The target is a chitin-binding type-2 domain-containing protein from Cnaphalocrocis medinalis granulovirus, and the sequence shown may be one domain of it. Domains of this type are small and cysteine-rich. The binder is a 63-residue minibinder whose interface is formed by two helices, helix 1 and helix 2. Every structure and every effect on binding described here is inferred by computation; none has been observed in an experiment.

Target sequence: MLNRQHKQRETIGDWYNNRNTPDIENCQQYYNRLGILMSCPHDQRFDIVNTHDCRHYYLTNCKNRYNASFISCENIYNMLPTIEPFRNCNQYIDCSNNHLYTCPPQHNYDIELQKCLPKELVECGSRE

Starting binder, the first parent sequence: NMSDSERLEYLAEKLEANIEMLRILSKELKSNKDKKESEKLRKEIRELRKESRKILMEYLALQ

The predicted pose of the binder on its target:
Amino acid sequence: MLNRQHKQRETIGDWYNNRNTPDIENCQQYYNRLGILMSCPHDQRFDIVNTHDCRHYYLTNCKNRYNASFISCENIYNMLPTIEPFRNCNQYIDCSNNHLYTCPPQHNYDIELQKCLPKELVECGSRE
Amino acid sequence: NMSDSERLEYLAEKLEANIEMLRILSKELKSNKDKKESEKLRKEIRELRKESRKILMEYLALQ
């Protein structure tokens, strides 16, 4: 009769509330609520501040976790047509032909809606 | 019961008002030196931006 324990103190409500948890060292990794190690897509990092889910590299604050650099269109293995954000908040790039586009004046490229919007509506994150 | 055209006009007017308010709040944040007030302003800006992006998405879906 050894150690009974606080191991079973977690209630059902507690594990329902513990969705995803960060990997302590790597911002691109996390554990799902079943404790399985997962990786974010190459352009995303695990957001512990707002969403507790993978979020685009430019919008994620990794805090103390390792944050490997992201470069737009760097992943050439698939060579698929994609539109990606660029390091300037008012620009985006078509990876199929490496053509760099600039939003109209007073607009920035919104990563989540994938379109240029009035700058007041866009969270630039770490973009310039 | 608004028609789609009336709904679009309403959404556009609301969006324009929200963008102007975001401009006002952003100016106020830049000039503010009180840490507590700045945090309150940042939260207000984030919430208004979130609402405004939802309005824009509905506008684009009806267009």

The site on the target combines a nonpolar patch with charged neighbors. Leu113, Leu117, Pro118, Leu121 and Val122 supply the nonpolar surface. Asp110, Glu112, Glu120 and Glu123 bring negative charge, while Arg55 and Lys115 bring positive charge. Asn50 lies in a loop at the edge.

In the starting model, helix 1 of the binder places Ile19 against the target's Pro118, Glu120 and Leu121, and Leu22 against Glu120. Arg23 packs on Glu120 and forms a salt bridge with it. From helix 2, Arg49 and Arg53 make polar contacts, Leu56 rests on Leu117, and Met57 rests on Leu113. Each mutant below is compared with the parent sequence of the moment, and a substitution is carried forward only when the mutant becomes the new parent.

Consider first a mutant with asparagine in place of Arg53, on helix 2. In the parent sequence, Arg53 forms salt bridges with the target's Asp110 and Glu112, and its side chain hydrogen-bonds to the backbone of Leu121. Can a shorter, uncharged polar residue do this work?

Result: Computed binding goes down by a large margin, and the parent sequence stands. The model gives no reliable placement for Asn53, so its contacts cannot be read. Asparagine cannot form the arginine's salt bridges, which may contribute to the loss, though the contacts do not show that this accounts for all of it.

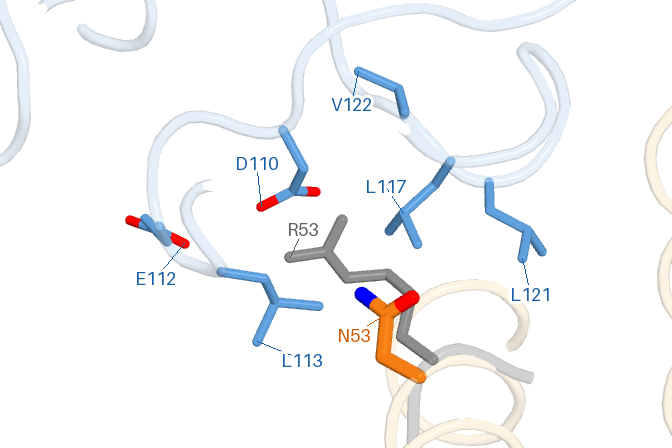
Close-up of asparagine in place of Arg53, with target residues Asp110, Glu112, Leu113, Leu117, Leu121 and Val122; the old side chain is gray, the new one orange and the target's residues blue. The close-ups each come from a single predicted structure, whose polar contacts are dashed; some don't hold up in repeat predictions, and the text doesn't count them.

The next mutant carries two substitutions on helix 2: asparagine in place of Arg49 and alanine in place of Arg53. Arg49 hydrogen-bonds through its side chain to the backbone of the target's Glu120 and packs on Leu121 and Val122. Arg53 has the salt bridges and hydrogen bond just described. What happens when both arginines go?

Result: The pair is strongly disfavored by the calculation, so neither substitution is kept. No trustworthy pose emerges for either new residue. Two charged side chains are lost together, and this mutant cannot say how much each one matters.

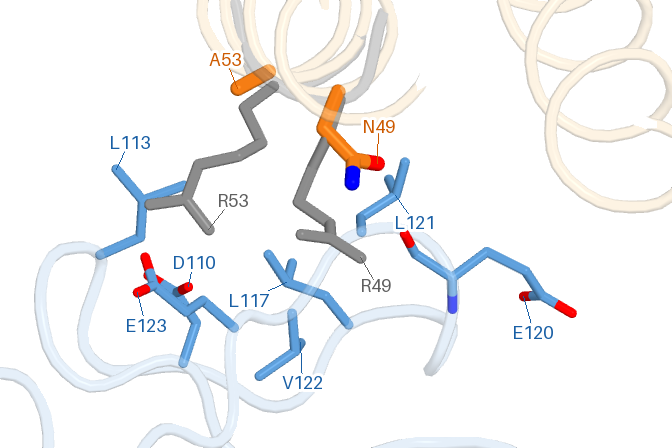
Close-up of asparagine in place of Arg49 and alanine in place of Arg53, laid onto the earlier design's pose, with target residues Asp110, Leu113, Leu117, Glu120, Leu121, Val122 and Glu123.

Now put glutamate in place of Arg53, with everything else as in the parent sequence. The arginine's partners are again the acidic Asp110 and Glu112 and the backbone of Leu121. How does the site respond to a reversed charge?

Result: This substitution is predicted to destabilize the complex severely, and the parent sequence is unchanged. The position of Glu53 is too uncertain to list contacts. A likely factor is repulsion, since a negative side chain now faces a negative part of the target.

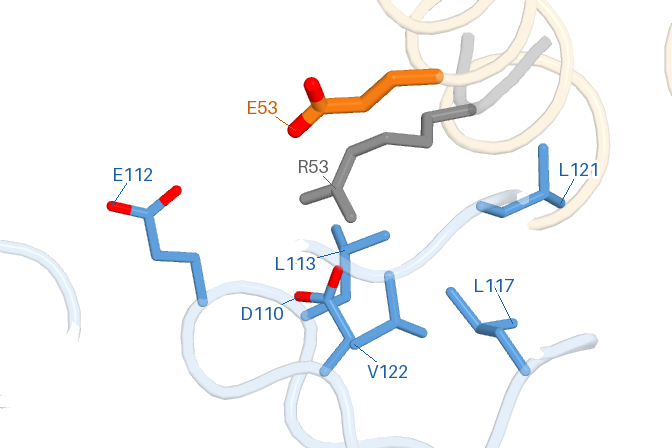
Close-up of glutamate in place of Arg53, with target residues Asp110, Glu112, Leu113, Leu117, Leu121 and Val122.

Helix 1 offers a different case: alanine in place of Glu20. In the parent sequence, Glu20 has no steady contact with the target. Does trimming it matter?

Result: Computed binding stays about level, and the parent sequence is retained. Ala20 has no steady target contact either. That fits the outcome: a side chain that does not touch the target has little direct binding to lose.

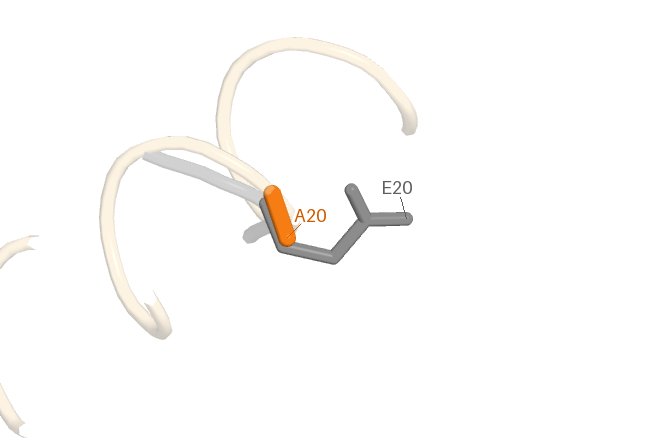
Close-up of alanine in place of Glu20, with no target residue close enough to be drawn.

The following mutant joins the two helices in one test, with lysine in place of Leu22 and phenylalanine in place of Arg53. Leu22 packs on the target's Glu120. Arg53 pairs with Asp110 and Glu112 and hydrogen-bonds to the backbone of Leu121. Can a new positive charge on helix 1 and an aromatic ring on helix 2 serve instead?

Result: The calculation strongly disfavors the combination, and both substitutions are dropped. Neither new side chain has a dependable placement. Phenylalanine cannot form the arginine's salt bridges, but the blame cannot be divided between the two positions here.

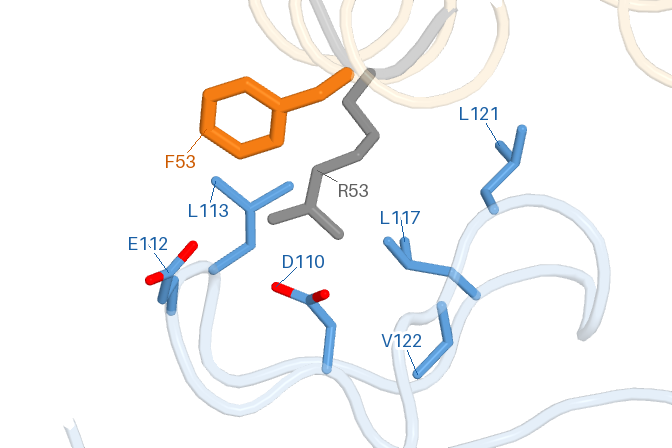
Close-up of phenylalanine in place of Arg53, laid onto the earlier design's pose, with target residues Asp110, Glu112, Leu113, Leu117, Leu121 and Val122.

Asparagine in place of Arg49 can also be examined alone. The parent's Arg49 hydrogen-bonds to the backbone of the target's Glu120 and lies against Leu121 and Val122. Is asparagine's small amide enough?

Result: Computed binding goes down plainly, though less drastically than in the double mutant that included this substitution. The parent sequence remains in place. Asn49 is not confidently positioned. Asparagine is much shorter than arginine, so it may fail to keep both the polar contact and the packing.

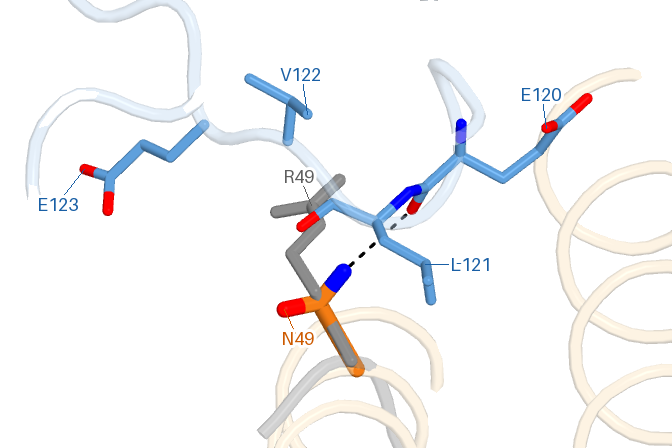
Close-up of asparagine in place of Arg49, with target residues Glu120, Leu121, Val122 and Glu123.

Next comes valine in place of Leu56, a nonpolar exchange on helix 2. Leu56 packs on the target's Leu117. How much does the smaller side chain change?

Result: The mutant is predicted to bind about as well as its parent, which is kept. Val56 makes only light contact with Leu113, Leu117 and Leu121. Elsewhere, the binder's Leu15 now packs on Leu121 and Arg53 on Leu113, while Arg53 loses its hydrogen bond to the backbone of Leu121. These gains and losses may roughly cancel.

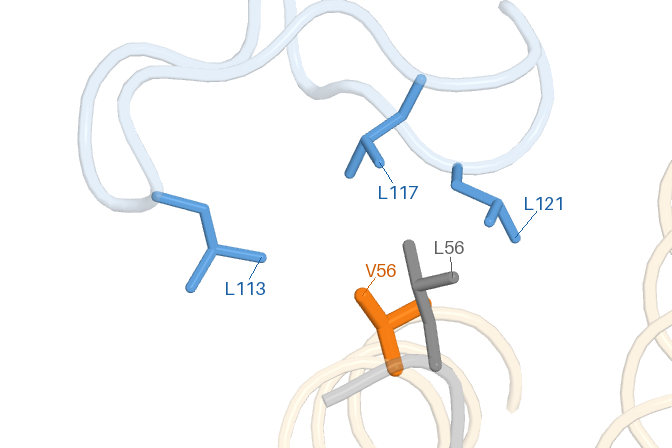
Close-up of valine in place of Leu56, with target residues Leu113, Leu117 and Leu121.

Another double mutant has glutamine in place of Arg49 and isoleucine in place of Leu60. Arg49 makes the contacts already described with Glu120, Leu121 and Val122, whereas Leu60, farther along helix 2, only grazes the target's Lys115. What does this pair do?

Result: Computed binding goes up, and the mutant becomes the parent sequence with both substitutions. Gln49 hydrogen-bonds to the backbone of Glu120 and Val122 and packs on Leu121; Ile60 has no steady contact. Arg46 gains packing and a salt bridge with Glu123, and Arg53 packs on Leu113 but gives up its salt bridge with Glu112. Glutamine's longer polar side chain may suit the exposed backbone better than asparagine's, but the two substitutions are not separated.

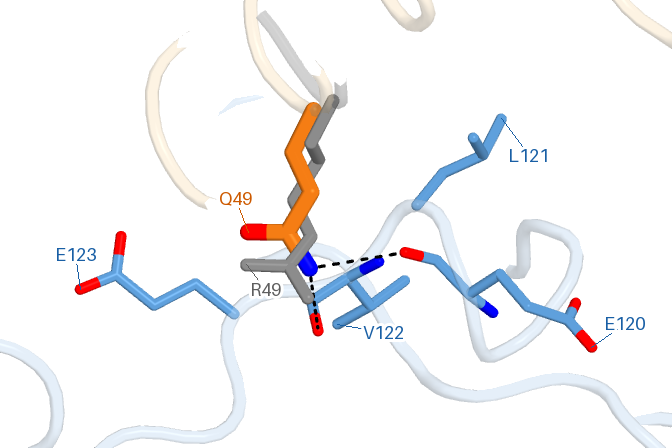
Close-up of glutamine in place of Arg49, with target residues Glu120, Leu121, Val122 and Glu123.

On this new parent, consider arginine in place of Met57. The methionine packs on the target's Leu113. With acidic Glu112 nearby, does a positive charge help?

Result: The substitution is predicted to destabilize the complex by a wide margin, and it is not carried forward. Arg57 does form a salt bridge with Glu112, as does Arg53, and Ile19 packs on Pro118. However, Arg46 loses its packing and salt bridge with Glu123, and Gln49 no longer packs on Leu121. The new charge pairs apparently do not repay the loss of nonpolar contact at Leu113 and the contacts lost elsewhere.

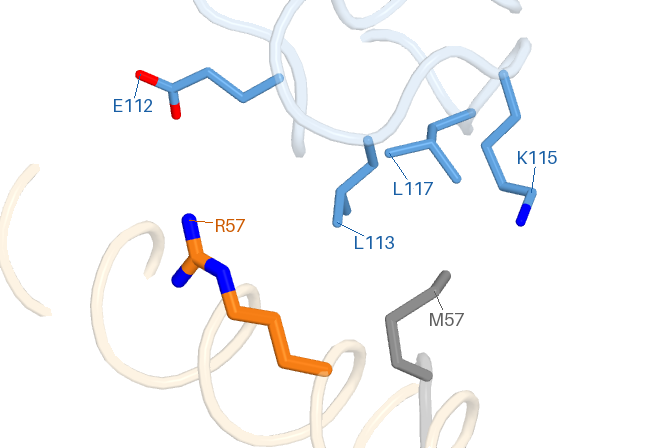
Close-up of arginine in place of Met57, with target residues Glu112, Leu113, Lys115 and Leu117.

Return to position 56, now with tyrosine in place of Leu56. The leucine packs on the target's Leu117. What can a larger, aromatic side chain do?

Result: Computed binding goes up by a large margin, and Tyr56 enters the parent sequence. The new side chain packs on Leu117, Pro118 and Leu121. Arg53 also gains packing on Leu121, while Arg46 loses its packing on Glu123. The probable reason is size: the ring covers more of the nonpolar patch.

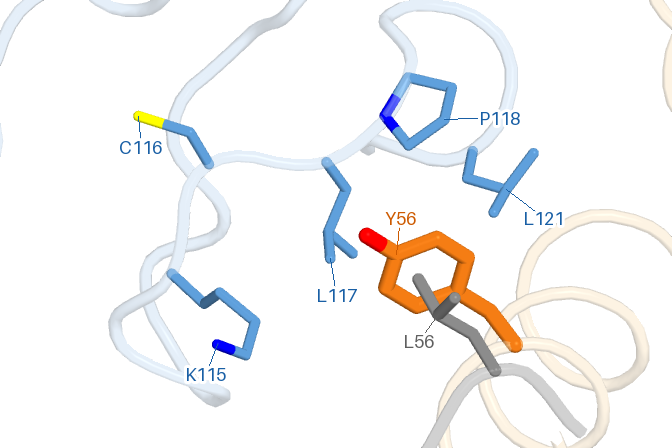
Close-up of tyrosine in place of Leu56, with target residues Lys115, Cys116, Leu117, Pro118 and Leu121.

Position 46, also on helix 2, is the next to change, with tyrosine in place of Arg46. In the current parent, Arg46 makes only slight contact with the target's Asn50 and Glu123. Is its charge worth keeping?

Result: The calculation favors the substitution, and the mutant becomes the parent sequence. Tyr46 packs on Asn50, and the binder's Lys43 gains a hydrogen bond to the same residue. An aromatic side chain that packs steadily may be worth more here than a charge with only loose contacts.

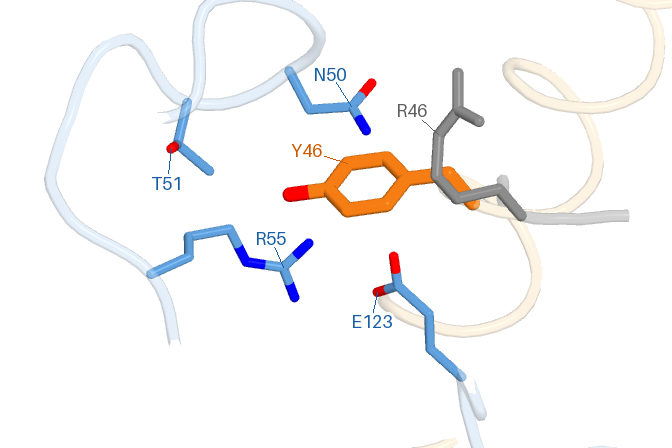
Close-up of tyrosine in place of Arg46, with target residues Asn50, Thr51, Arg55 and Glu123.

With these changes in place, try serine in place of Arg53. The arginine now has a salt bridge with Asp110, packs on Leu113, Leu117 and Leu121, and hydrogen-bonds to the backbone of Leu121. Does its removal still carry a cost?

Result: Computed binding is nearly unchanged, and the parent sequence keeps Arg53. Ser53 only brushes Asp110, Leu113, Leu117 and Leu121. The binder's Lys50 gains a salt bridge with Glu112, although it also comes near the like-charged Arg55. Lys50 may partly compensate, but the contacts do not fully explain why serine is tolerated. Loss of the arginine's charge alone is evidently not always costly.

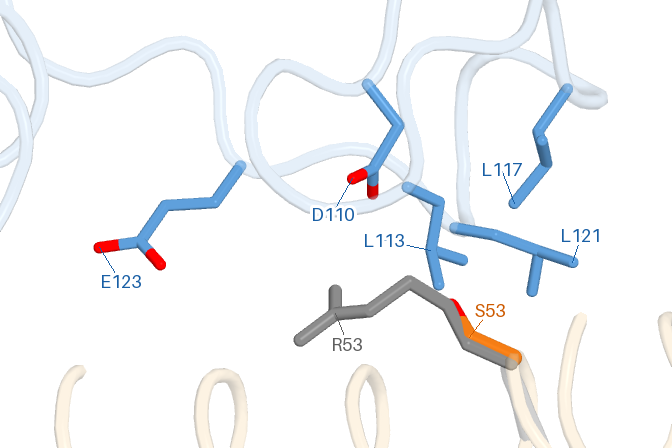
Close-up of serine in place of Arg53, with target residues Asp110, Leu113, Leu117, Leu121 and Glu123.

A further mutant makes two positions nonpolar: leucine in place of Tyr46 and valine in place of Gln49. Tyr46 packs on Asn50. Gln49 hydrogen-bonds to the backbone of Glu120 and Val122 and packs on Leu121. Can greasy side chains hold this edge of the site?

Result: The pair is predicted to destabilize the complex greatly, and the parent sequence is unaltered. Neither replacement can be placed with confidence. Valine's side chain cannot hydrogen-bond to the backbone as glutamine's does, which may contribute, but the separate effects remain unknown.

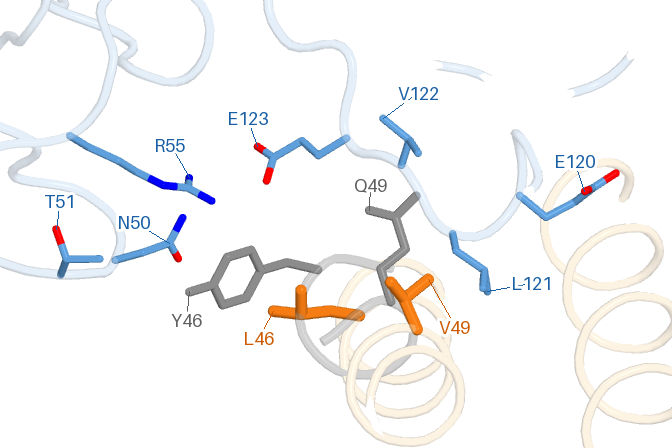
Close-up of valine in place of Gln49 and leucine in place of Tyr46, with target residues Asn50, Thr51, Arg55, Glu120, Leu121, Val122 and Glu123.

What does the hydroxyl group of Tyr56 add? Phenylalanine in place of Tyr56 removes it and keeps the ring. The tyrosine packs on the target's Leu117, Pro118 and Leu121.

Result: There is no clear shift in computed binding, and tyrosine stays in the parent sequence. Phe56 packs on the same three residues. This suggests that the aromatic ring, rather than the hydroxyl, does most of the work.

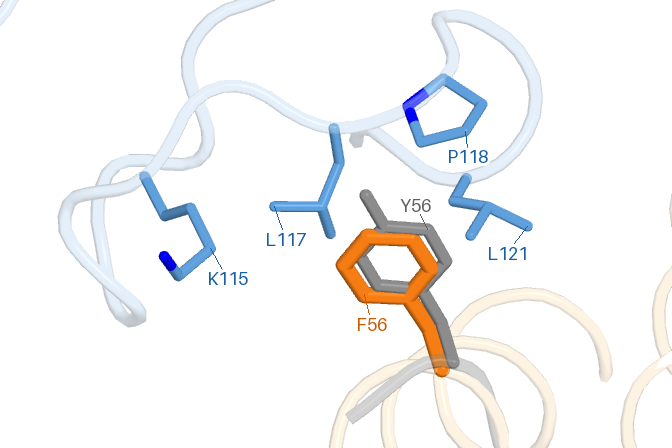
Close-up of phenylalanine in place of Tyr56, with target residues Lys115, Leu117, Pro118 and Leu121.

On helix 1, glutamine in place of Arg23 tests a charge. Arg23 packs on the target's Glu120 and forms a salt bridge with it. Is the full charge needed?

Result: The two versions come out about equal in the calculation, and Arg23 remains. Gln23 still packs on Glu120 and hydrogen-bonds to it. A neutral polar contact seems able to stand in for the salt bridge.

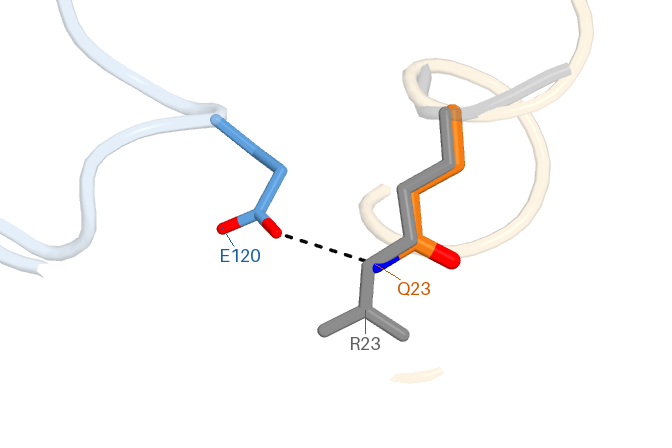
Close-up of glutamine in place of Arg23, with target residue Glu120.

Beside it, histidine in place of Leu22 tests the neighboring position by itself. Leu22 packs on the target's Glu120. Will a polar ring do as well?

Result: Computed binding goes down sharply, and the parent sequence keeps its leucine. No dependable pose is available for His22. Leucine's nonpolar character may matter here, but the missing placement leaves the cause uncertain.

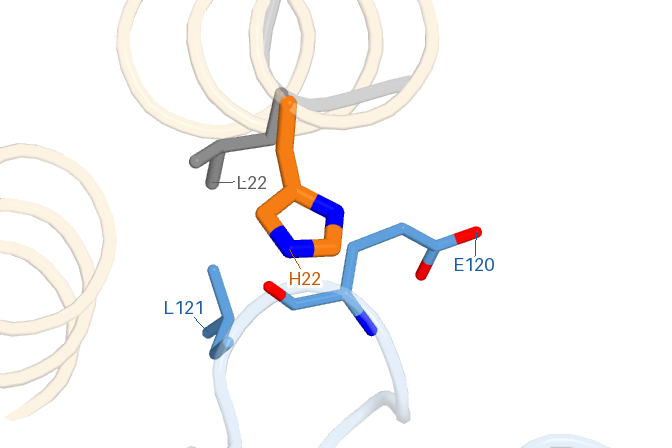
Close-up of histidine in place of Leu22, laid onto the earlier design's pose, with target residues Glu120 and Leu121.

Finally, phenylalanine in place of Arg53 is examined alone in the current parent. The arginine pairs with Asp110, packs on Leu113, Leu117 and Leu121, and hydrogen-bonds to the backbone of Leu121. Can a ring replace it when leucines lie so close?

Result: The substitution is strongly disfavored by the calculation, and Arg53 stays. Phe53 has no reliable placement. A bulky nonpolar ring beside Asp110 may be a poor match, whereas small, polar serine is tolerated in the same parent.

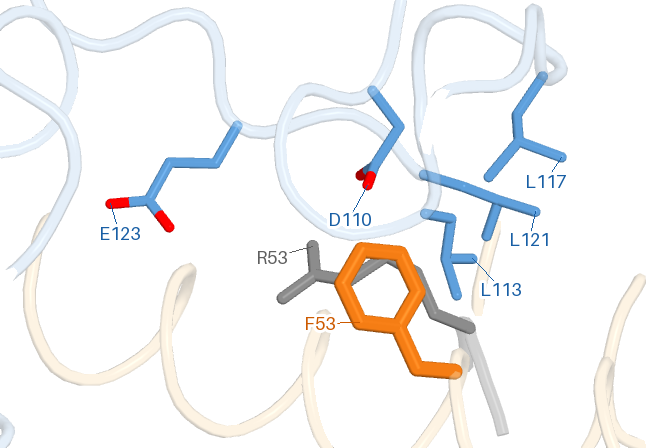
Close-up of phenylalanine in place of Arg53, with target residues Asp110, Leu113, Leu117, Leu121 and Glu123.

The best design overall is therefore the parent sequence that carries Tyr46, Gln49, Tyr56 and Ile60. Its computed binding is far better than that of the starting binder.

Final binder: NMSDSERLEYLAEKLEANIEMLRILSKELKSNKDKKESEKLRKEIYELQKESRKIYMEYIALQ

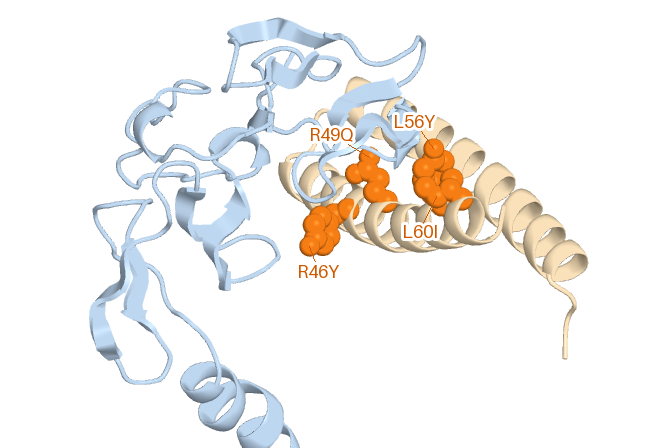
The whole final complex, with the target pale blue, the binder pale orange and the side chains that differ from the start shown as orange spheres.

What does this target want from a binder? The predictions favor a broad side chain over the nonpolar patch of Leu117, Pro118 and Leu121. At position 56, tyrosine and phenylalanine serve about equally, and leucine and valine are weaker choices. Position 57 favors nonpolar methionine against Leu113; arginine is costly there, even with a salt bridge to Glu112.

Around Glu120, the needs differ by position. Leucine is favored at position 22: histidine alone is costly, and lysine was tried only alongside another change. Position 23 accepts arginine or glutamine, both able to make a polar contact with Glu120. Position 49 appears to favor a side chain long enough to hydrogen-bond to the target's backbone. Glutamine does this in the final model, though its gain came together with Ile60. Asparagine is disfavored, and valine was tested only in a pair.

Near Asn50, tyrosine is favored over arginine at position 46, while leucine's own effect is unresolved. Position 53 calls for caution. Arginine is a sound choice beside Asp110, and serine is tolerated in the improved design, but asparagine, glutamate and phenylalanine are all strongly disfavored in the parents where they were tested alone.

Taken together, the calculations favor aromatic cover on the nonpolar patch, polar reach toward exposed backbone, and no negative charge facing Asp110 and Glu112.